Designing a minibinder for a Pseudomonas ABC transporter permease

The site on this target, the permease protein of a Pseudomonas branched-chain amino acid ABC transporter, mixes leucine, alanine and phenylalanine with charged side chains across several helices and loops. A binder has to cover the nonpolar surface without stranding polar groups away from water. The effects on binding described here are estimated from modeled structures and have not been tested experimentally.

Target sequence: MQPIFFSAMAAELLAARMRFLGNAELLADTYEYNPPAGFEPESWADAAQAITEALKAGQAIPATPRNVELLVESLEGTHLIELAPPTKRRGLIELANMVAKRLEKYIGRPVRPELGHL

Starting binder, 70 residues: SESLYESLTPEEKAEARETVAEFRRKYLRRSAGRSSSKVVANLLEIYAEHVRLSKGHESAEEFERAVRRQ

Folding the sequences together gives this model.
């Protein structure tokens, strides 16, 4: 699978959300009950930090299974929309949905951002 | 600067802190123990990134239109 390129606006959204997954304590909490195959909190948090830096640099993301899981979690990773001013949340949800649809087409499986708190 | 949160206005910082505190109560009750200051700082930066992303447009309505054009 080729590296995944994101538009500037998509990359900014993903980089913001990937910060959550770049903290090993938060990431371990995220995956507590259903960890992905080969999950290790520190190495996966380091990978999320590397993804964050690549997104901020406008670079394509290598489509490894781990990176794909982290990108999907950054969109499906619930409640992060609530870390935004209420007046901005509708637009951020629309952006998350657009990015998720693009990622879904690229990886060939559903990506569904959580919208339940708006 | 290294911190986007520190570049926010006092009003935005106050709103960020209230939002993060509520987020932690709702979703992170069990993880509040160790490294809680690092977690709070991380959540404040995420809030600040969301603010920055949406401030690239003149209004909330313009942001929504820009997103739909993607």
């Amino acid at each position: 699978m080729q590296p995944i390129f994101f538009s500037a606006m998509a990359a900014e959204l993903l980089a913001a959300r990937m910060r959550f997954l770049g903290n090993a304590e938060l990431l371990a909490d995220t995956y507590e009950y259903n960890p992905p195959a080969g999950f290790e909190p520190e190495s996966w948090a380091d990978a999320a930090q590397a993804i964050t830096e690549a997104l901020k640099a406008g670079q394509a993301i290598p489509a490894t299974p781990r990176n794909v899981e982290l990108l999907v979690e950054s969109l499906e990773g619930t409640h992060l929309i609530e870390l935004a001013p209420p007046t901005k949340r509708r637009g951020l949800i629309e952006l998350a949905n657009m990015v998720a649809k693009r990622l879904e087409k690229y990886i060939g499986r559903p990506v569904r951002p959580e919208l339940g708190h708006l | 600067s290294e911190s986007l949160y520190e570049s926010l206005t006092p009003e935005e910082k106050a709103e960020a802190r209230e939002t993060v505190a509520e987020f932690r109560r709702k979703y992170l009750r069990r993880s509040a123990g160790r490294s809680s200051s690092k977690v709070v700082a991380n959540l404040l930066e995420i809030y600040a990134e969301h603010v920055r992303l949406s401030k690239g447009h003149e209004s909330a309505e313009e942001f929504e239109r820009a997103v739909r054009r993607q």

Each step edits the binder and is compared with the reference, the best design so far, which is initially the starting sequence. Edits come in groups, so the reasons offered for an outcome are inferences.

Step 1, N42A/H50F/S54F, gives a poorer predicted binder. On binder helix 3, Asn42 and His50 donate hydrogen bonds to the backbone of target Arg19 and Leu83, and neither replacement can. Phe50 reaches target Ala16 and Arg17, and Phe54 adds target Leu92, but the extra nonpolar contact apparently does not compensate. The starting design remains the reference.

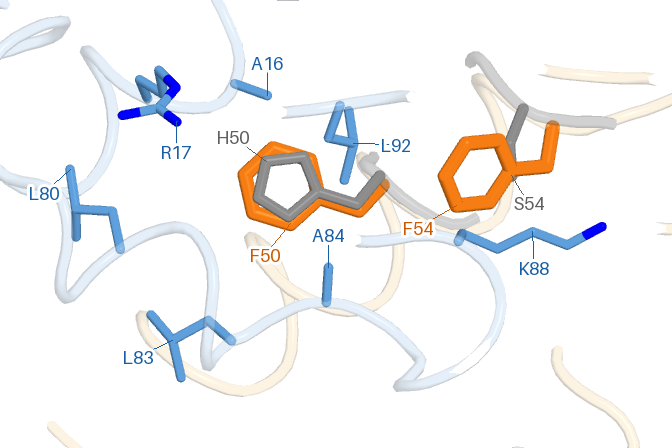
H50F and S54F near target Ala16, Leu83, Lys88 and Leu92, with old side chains in gray, new ones in orange and target residues in blue. Dashes in these pictures mark polar contacts in a single prediction; the discussion ignores those that don't recur across predictions.

Step 2 makes N42H/I46M/E64M/V67A, and predicted binding is reduced. His42 touches target Arg19 without the backbone hydrogen bond, while flexible Met46 replaces a branched side chain beside target Phe20 and Leu83. On binder helix 4, Met64 removes a like-charge pairing with target Glu94, but small Ala67 gives up target Met9, Glu94 and Leu95, which may outweigh that relief.

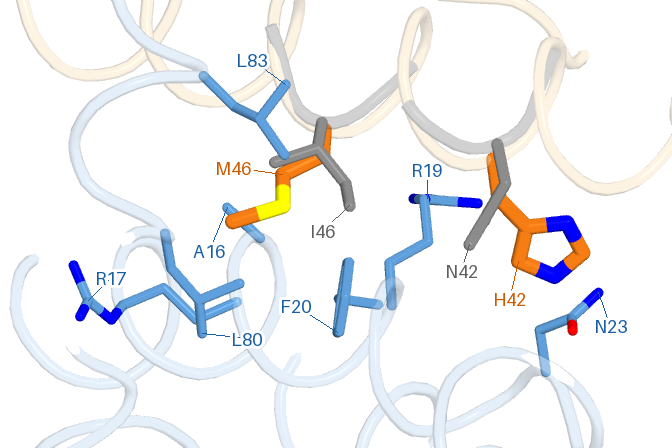
I46M and N42H beside target Arg19, Phe20, Asn23 and Leu83.

With V20I/K26R/Y27G/L43I, step 3 is predicted to bind much worse. Tyr27, on binder helix 1, lies against target His79 and hydrogen bonds to target Glu82. Glycine does neither and also tends to weaken helices. Arg26 keeps the salt bridge to target Glu82, so the missing ring is the likelier cause, especially as binder Phe23 also loses target Phe20 and Leu80.

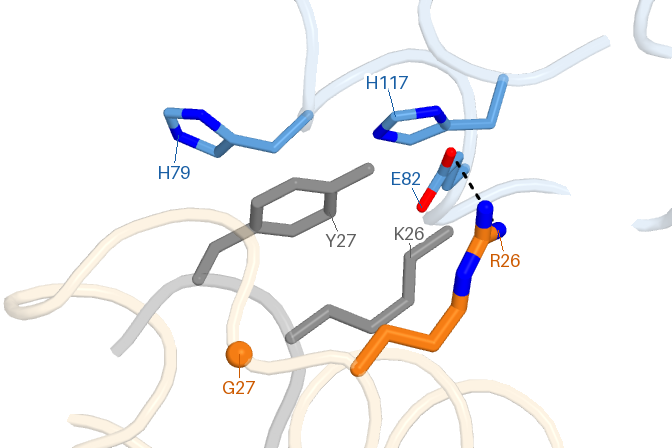
Y27G and K26R with target His79, Glu82 and His117.

Step 4, I46S/R52H/F63L/V67I, is a far poorer predicted binder. Ser46 finds a hydrogen bond to the backbone of target Ala16 but abandons the contacts of Ile46 with target Arg19, Phe20 and Leu83. Binder Leu63 and Ile67 still meet nonpolar partners, and position 52 stays clear of the target, which points toward the small polar residue on a hydrophobic patch.

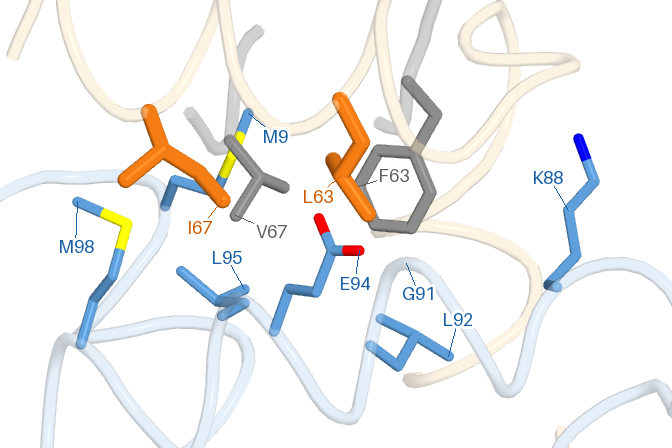
F63L and V67I near target Met9, Gly91, Leu92, Leu95 and Met98.

After K26R/Y27I/Y47A in step 5, predicted binding is sharply reduced. Binder Tyr47 covers target Leu83, Ala84 and Pro85, whereas alanine only grazes Leu83. Ile27 keeps target His79 and makes a backbone hydrogen bond with target Tyr31, yet neither it nor Arg26 holds target Glu82. Removing both rings probably uncovers too much of this loop.

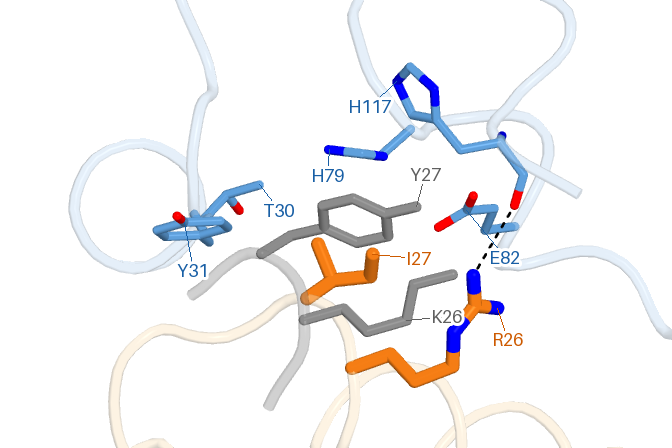
Y27I and K26R near target Tyr31, His79 and Glu82.

Step 6, L4V/Y5F/E49T/S54A, yields a better predicted binder. Thr49 gives up a salt bridge with target Arg19 and rests against target Glu12 and Ala16. Ala54, which suits a helix better than serine, adds target Leu92 to its contact with Lys88. Binder Asn42 now hydrogen bonds to target Arg19 away from its backbone, and binder His50 gains a bond to target Arg17. Binder positions 4 and 5 make no lasting contact, so a closer fit of helix 3 is a plausible explanation. All four edits enter the new reference.

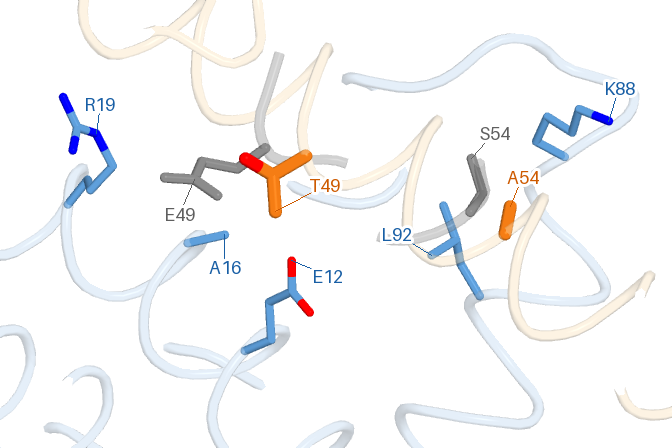
E49T and S54A with target Glu12, Ala16, Arg19, Lys88 and Leu92.

Step 7 introduces K26L/L28H/E61A and is predicted to bind worse. His28 retains target Phe20 and Leu26 and adds a hydrogen bond to target Thr30, while Ala61 removes a negative charge near target Glu94. Both look helpful, leaving the lost salt bridge from binder Lys26 to target Glu82 as the most evident cost.

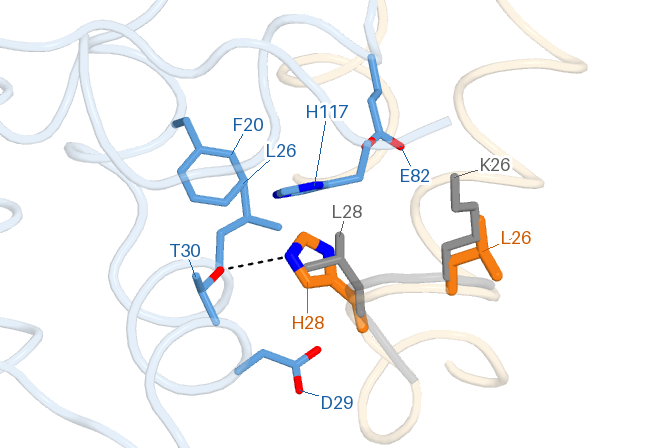
L28H and K26L near target Phe20, Leu26, Thr30 and Glu82.

For R24A/R30K/G33E/A54T, step 8, predicted binding is essentially unchanged, although the binder shifts on the target. Thr54 keeps target Lys88 and Leu92. Binder positions 24 and 30 have little contact to lose, and Glu33 brings a like charge near target Asp29 at no evident net cost. The reference stays.

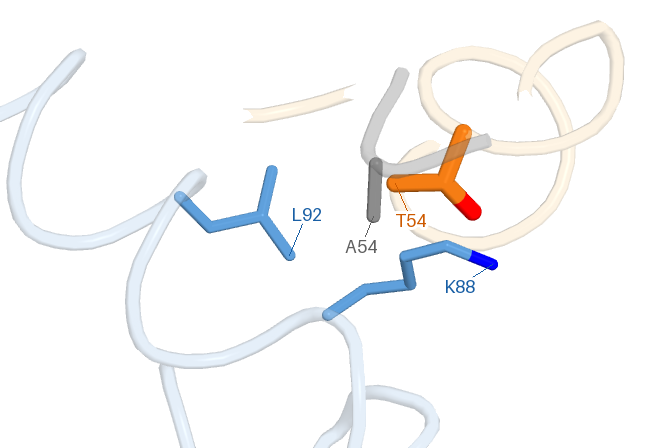
A54T beside target Lys88 and Leu92.

Step 9, L43M/Y47F/A54L, produces a poorer predicted binder. Phe47 preserves the loop contacts of tyrosine, and Met43 adds target Leu83. Leu54, though larger than alanine, loses target Leu92, and binder His57 separates from target Gly91, Glu94 and Leu95. Bulk at position 54 may push this end of the helix outward.

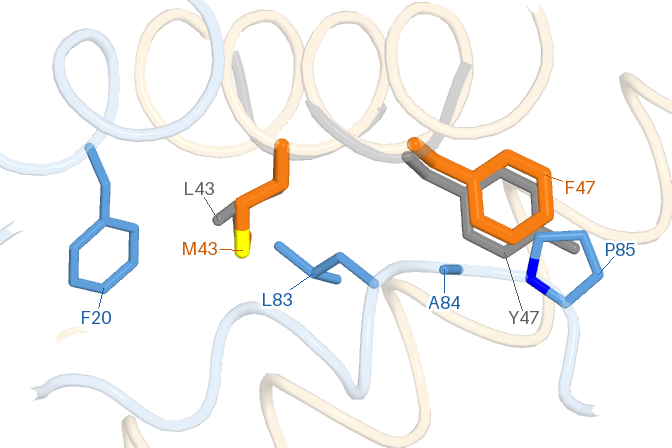
Y47F and L43M against target Phe20, Leu83, Ala84 and Pro85.

In step 10, F23N/L43N/Y47Q greatly reduces predicted binding. Binder Phe23 normally nestles among target Phe20, His79, Leu80 and Leu83, with binder Leu43 also against Phe20. Asn23 and Gln47 hydrogen bond to the backbone of target Leu83, but the binder moves and its Lys26 and Tyr27 release target Glu82. Amides seem a poor substitute for this hydrophobic cluster.

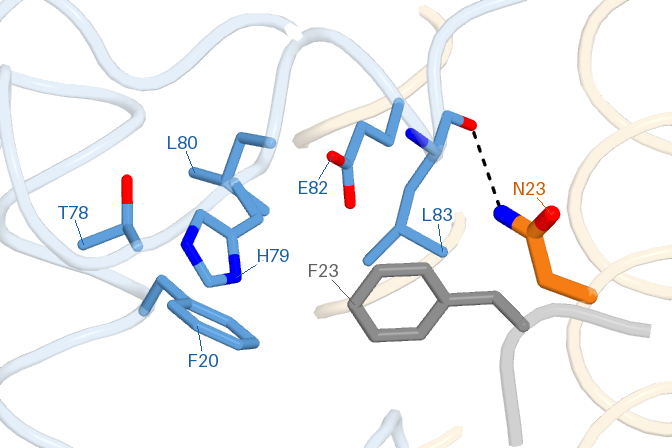
F23N among target Phe20, His79, Leu80 and Leu83.

Step 11, S31T/R52K/E58Q, leaves predicted binding about the same, and the reference is kept. Lys52 maintains the salt bridge with target Glu12. Thr31 drops a hydrogen bond to target Asp29, and Gln58 drops a salt bridge to target Lys88. These peripheral pairings may be worth little because water competes for them.

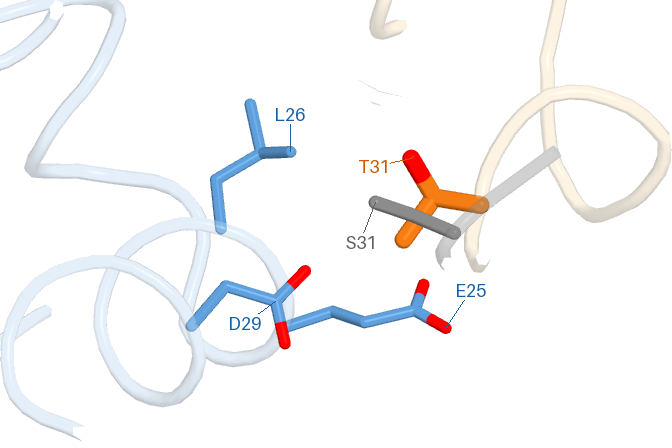
S31T near target Glu25, Leu26 and Asp29.

The step 12 design, Y27V/V51I/L53I, is predicted to bind worse. Ile51 stays on target Pro85, and Ile53 extends to target Met9 and Leu92. Val27 touches target His79 but cannot hydrogen bond to target Glu82, and the salt bridge from binder Lys26 disappears too. As in step 5, an aliphatic residue seems unable to do the whole job of tyrosine.

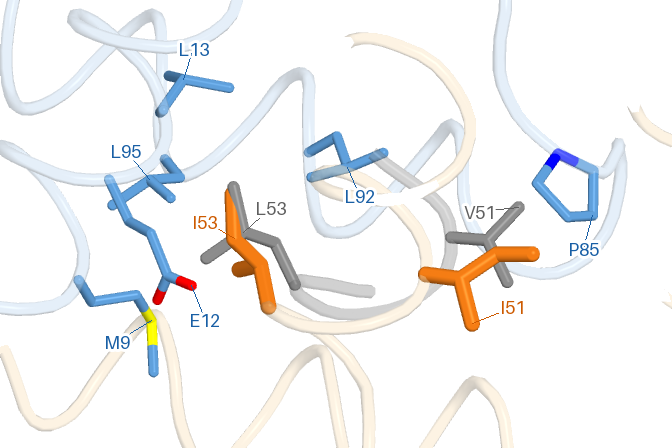
L53I and V51I with target Met9, Leu13, Pro85 and Leu92.

Step 13 brings E45Y/H57Y/E58K, with no clear change in predicted binding and no new reference. Tyr45 spreads over target Ala16 and Arg19. In the binder loop, Tyr57 surrenders target Gly91, Glu94 and Leu95, and Lys58 leaves the like-charged target Lys88. Either the gain offsets the losses or the loop contributes little.

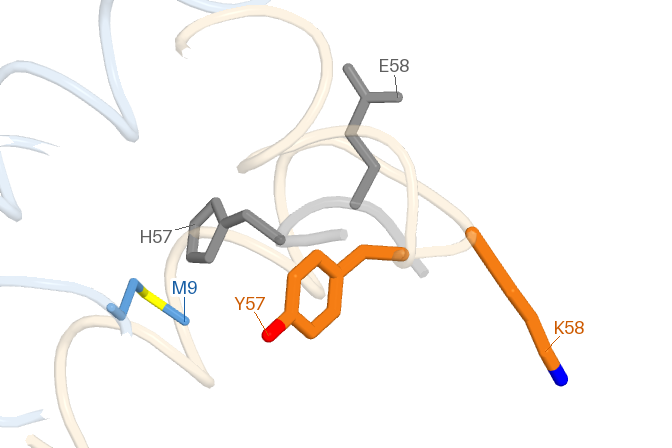
H57Y and E58K near target Met9, with the old binder laid onto the new pose.

Step 14, V20A/R34Q/S35L/A54T, is a much poorer predicted binder, for which no reliable placement on the target emerges. Thr54 is tolerated in step 8, and the other three positions have little or no target contact, so the contacts do not explain the result. A disturbance of the binder's own fold is one possibility.

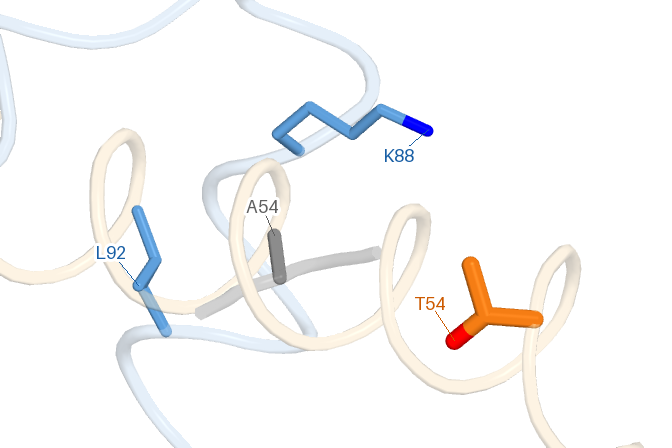
A54T near target Lys88 and Leu92, with the variant laid onto the earlier design's pose.

With R30K/R52F/A54T/H57Y in step 15, predicted binding holds roughly level and the reference stands. Thr54 again meets target Lys88 and Leu92. Phe52 loses the salt bridge with target Glu12, and Tyr57 loses the hydrogen bond to target Glu94, suggesting that neither interaction is essential.

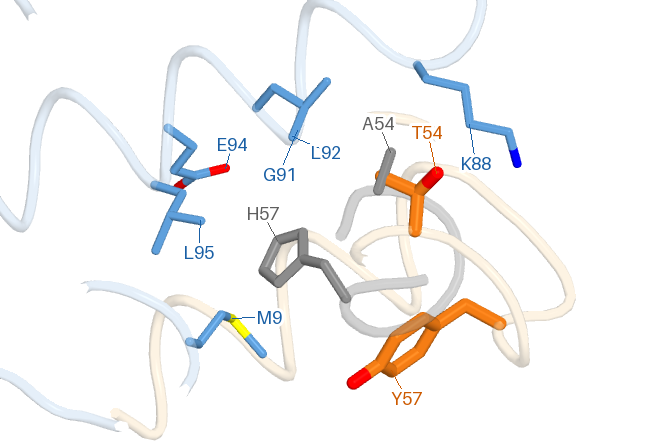
A54T and H57Y near target Met9, Lys88, Leu92 and Glu94.

Step 16, F23K/L28R/L43K/E58Q, is predicted to bind far worse. The binder shifts as Lys23 and Lys43 pair with target Glu82 and Asp29, and Arg28 leaves the interface. All three positions previously touch target Phe20, and none does now. New salt bridges apparently cannot repay the loss of that nonpolar cover.

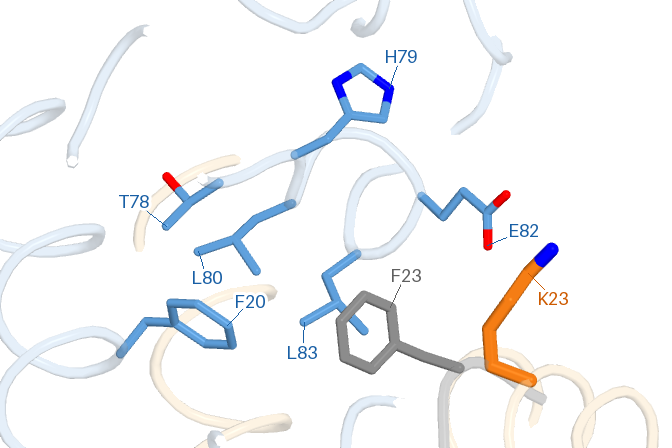
F23K near target Phe20, His79, Glu82 and Leu83.

Under S31D/V39F/A54L/E58D, step 17, predicted binding is reduced. Phe39 gains contact with target Phe20, but Asp31 loses the hydrogen bond to target Asp29 and the shorter Asp58 misses target Lys88. Leu54 keeps target Leu92 this time, yet binder His57 again leaves target Gly91 and Glu94, consistent with crowding.

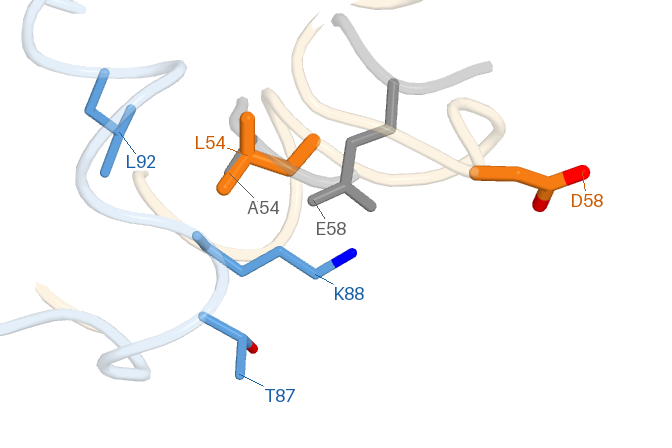
A54L and E58D beside target Thr87, Lys88 and Leu92.

Step 18, R30D/N42D/Y47N/A54K, gives a poorer predicted binder. Asp42 forms a salt bridge with target Arg19, but the binder shifts. Asn47 hydrogen bonds to the backbone of target Leu83 while uncovering Ala84 and Pro85, and Lys54 loses target Leu92 and sits against the positive Lys88. Polar gains again seem insufficient to replace nonpolar contact.

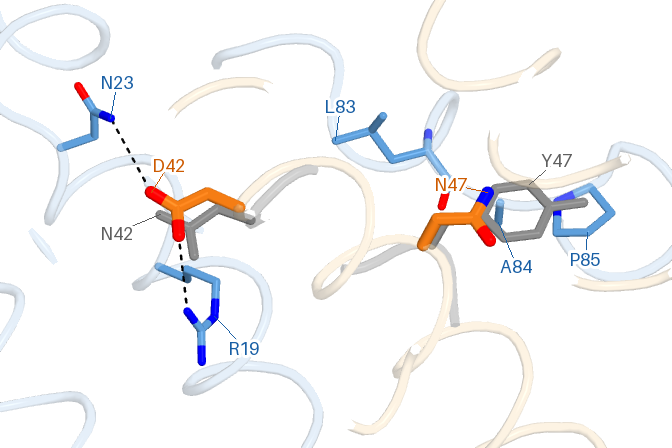
Y47N and N42D with target Arg19, Leu83, Ala84 and Pro85.

In step 19, S7L/N42V/R52M improves predicted binding. Val42 and Met52 trade a hydrogen bond and a salt bridge for close contact with target Arg19 and Glu12, whose side chains offer nonpolar stems. Binder Thr19 and Leu43 gain target Leu83, while Leu7 stays outside the interface. Snugger packing may explain the gain, though no edit is isolated. All three are carried into the reference.

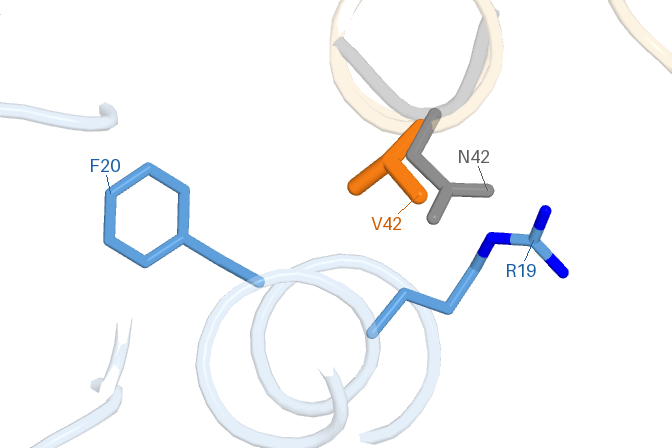
N42V beside target Arg19 and Phe20.

The best design overall is that of step 19. It carries L4V/Y5F/S7L/N42V/E49T/R52M/S54A and is predicted to bind far better than the start, with a confidently modeled interface.

Final binder: SESVFELLTPEEKAEARETVAEFRRKYLRRSAGRSSSKVVAVLLEIYATHVMLAKGHESAEEFERAVRRQ

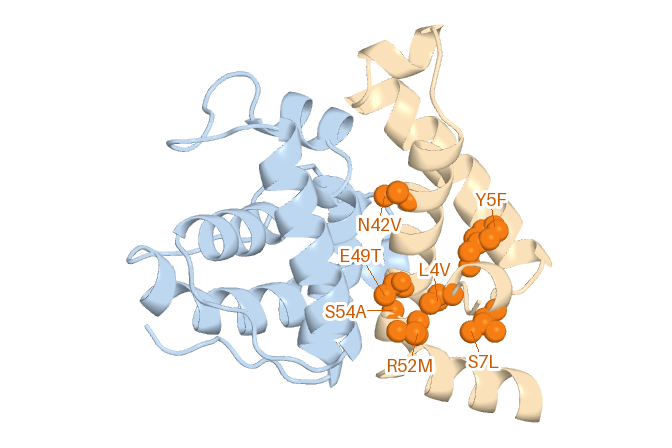
The whole final complex, with the target in pale blue, the binder in pale orange and side chains that differ from the start as orange spheres.

The predictions favor a hydrophobic center built from binder Phe23, Leu43 and Ile46 around target Phe20 and Leu83, with binder Tyr47 covering the target loop from Leu83 to Pro85. Beside it, they favor retaining the polar partners of binder Lys26 and Tyr27, both directed at target Glu82, and binder His50, which hydrogen bonds to target Arg17 and the Leu83 backbone.

Along binder helix 3, the favored combination is uncharged: Val42 against target Arg19, Thr49 against Ala16, Met52 against Glu12 and small Ala54 against Lys88. Binder positions 30, 45, 57 and 58 appear more forgiving. The predictions argue against polar or charged residues in the hydrophobic center, removal of the rings at binder positions 23, 27 and 47, and large side chains at binder position 54, even when the same design gains a hydrogen bond or salt bridge.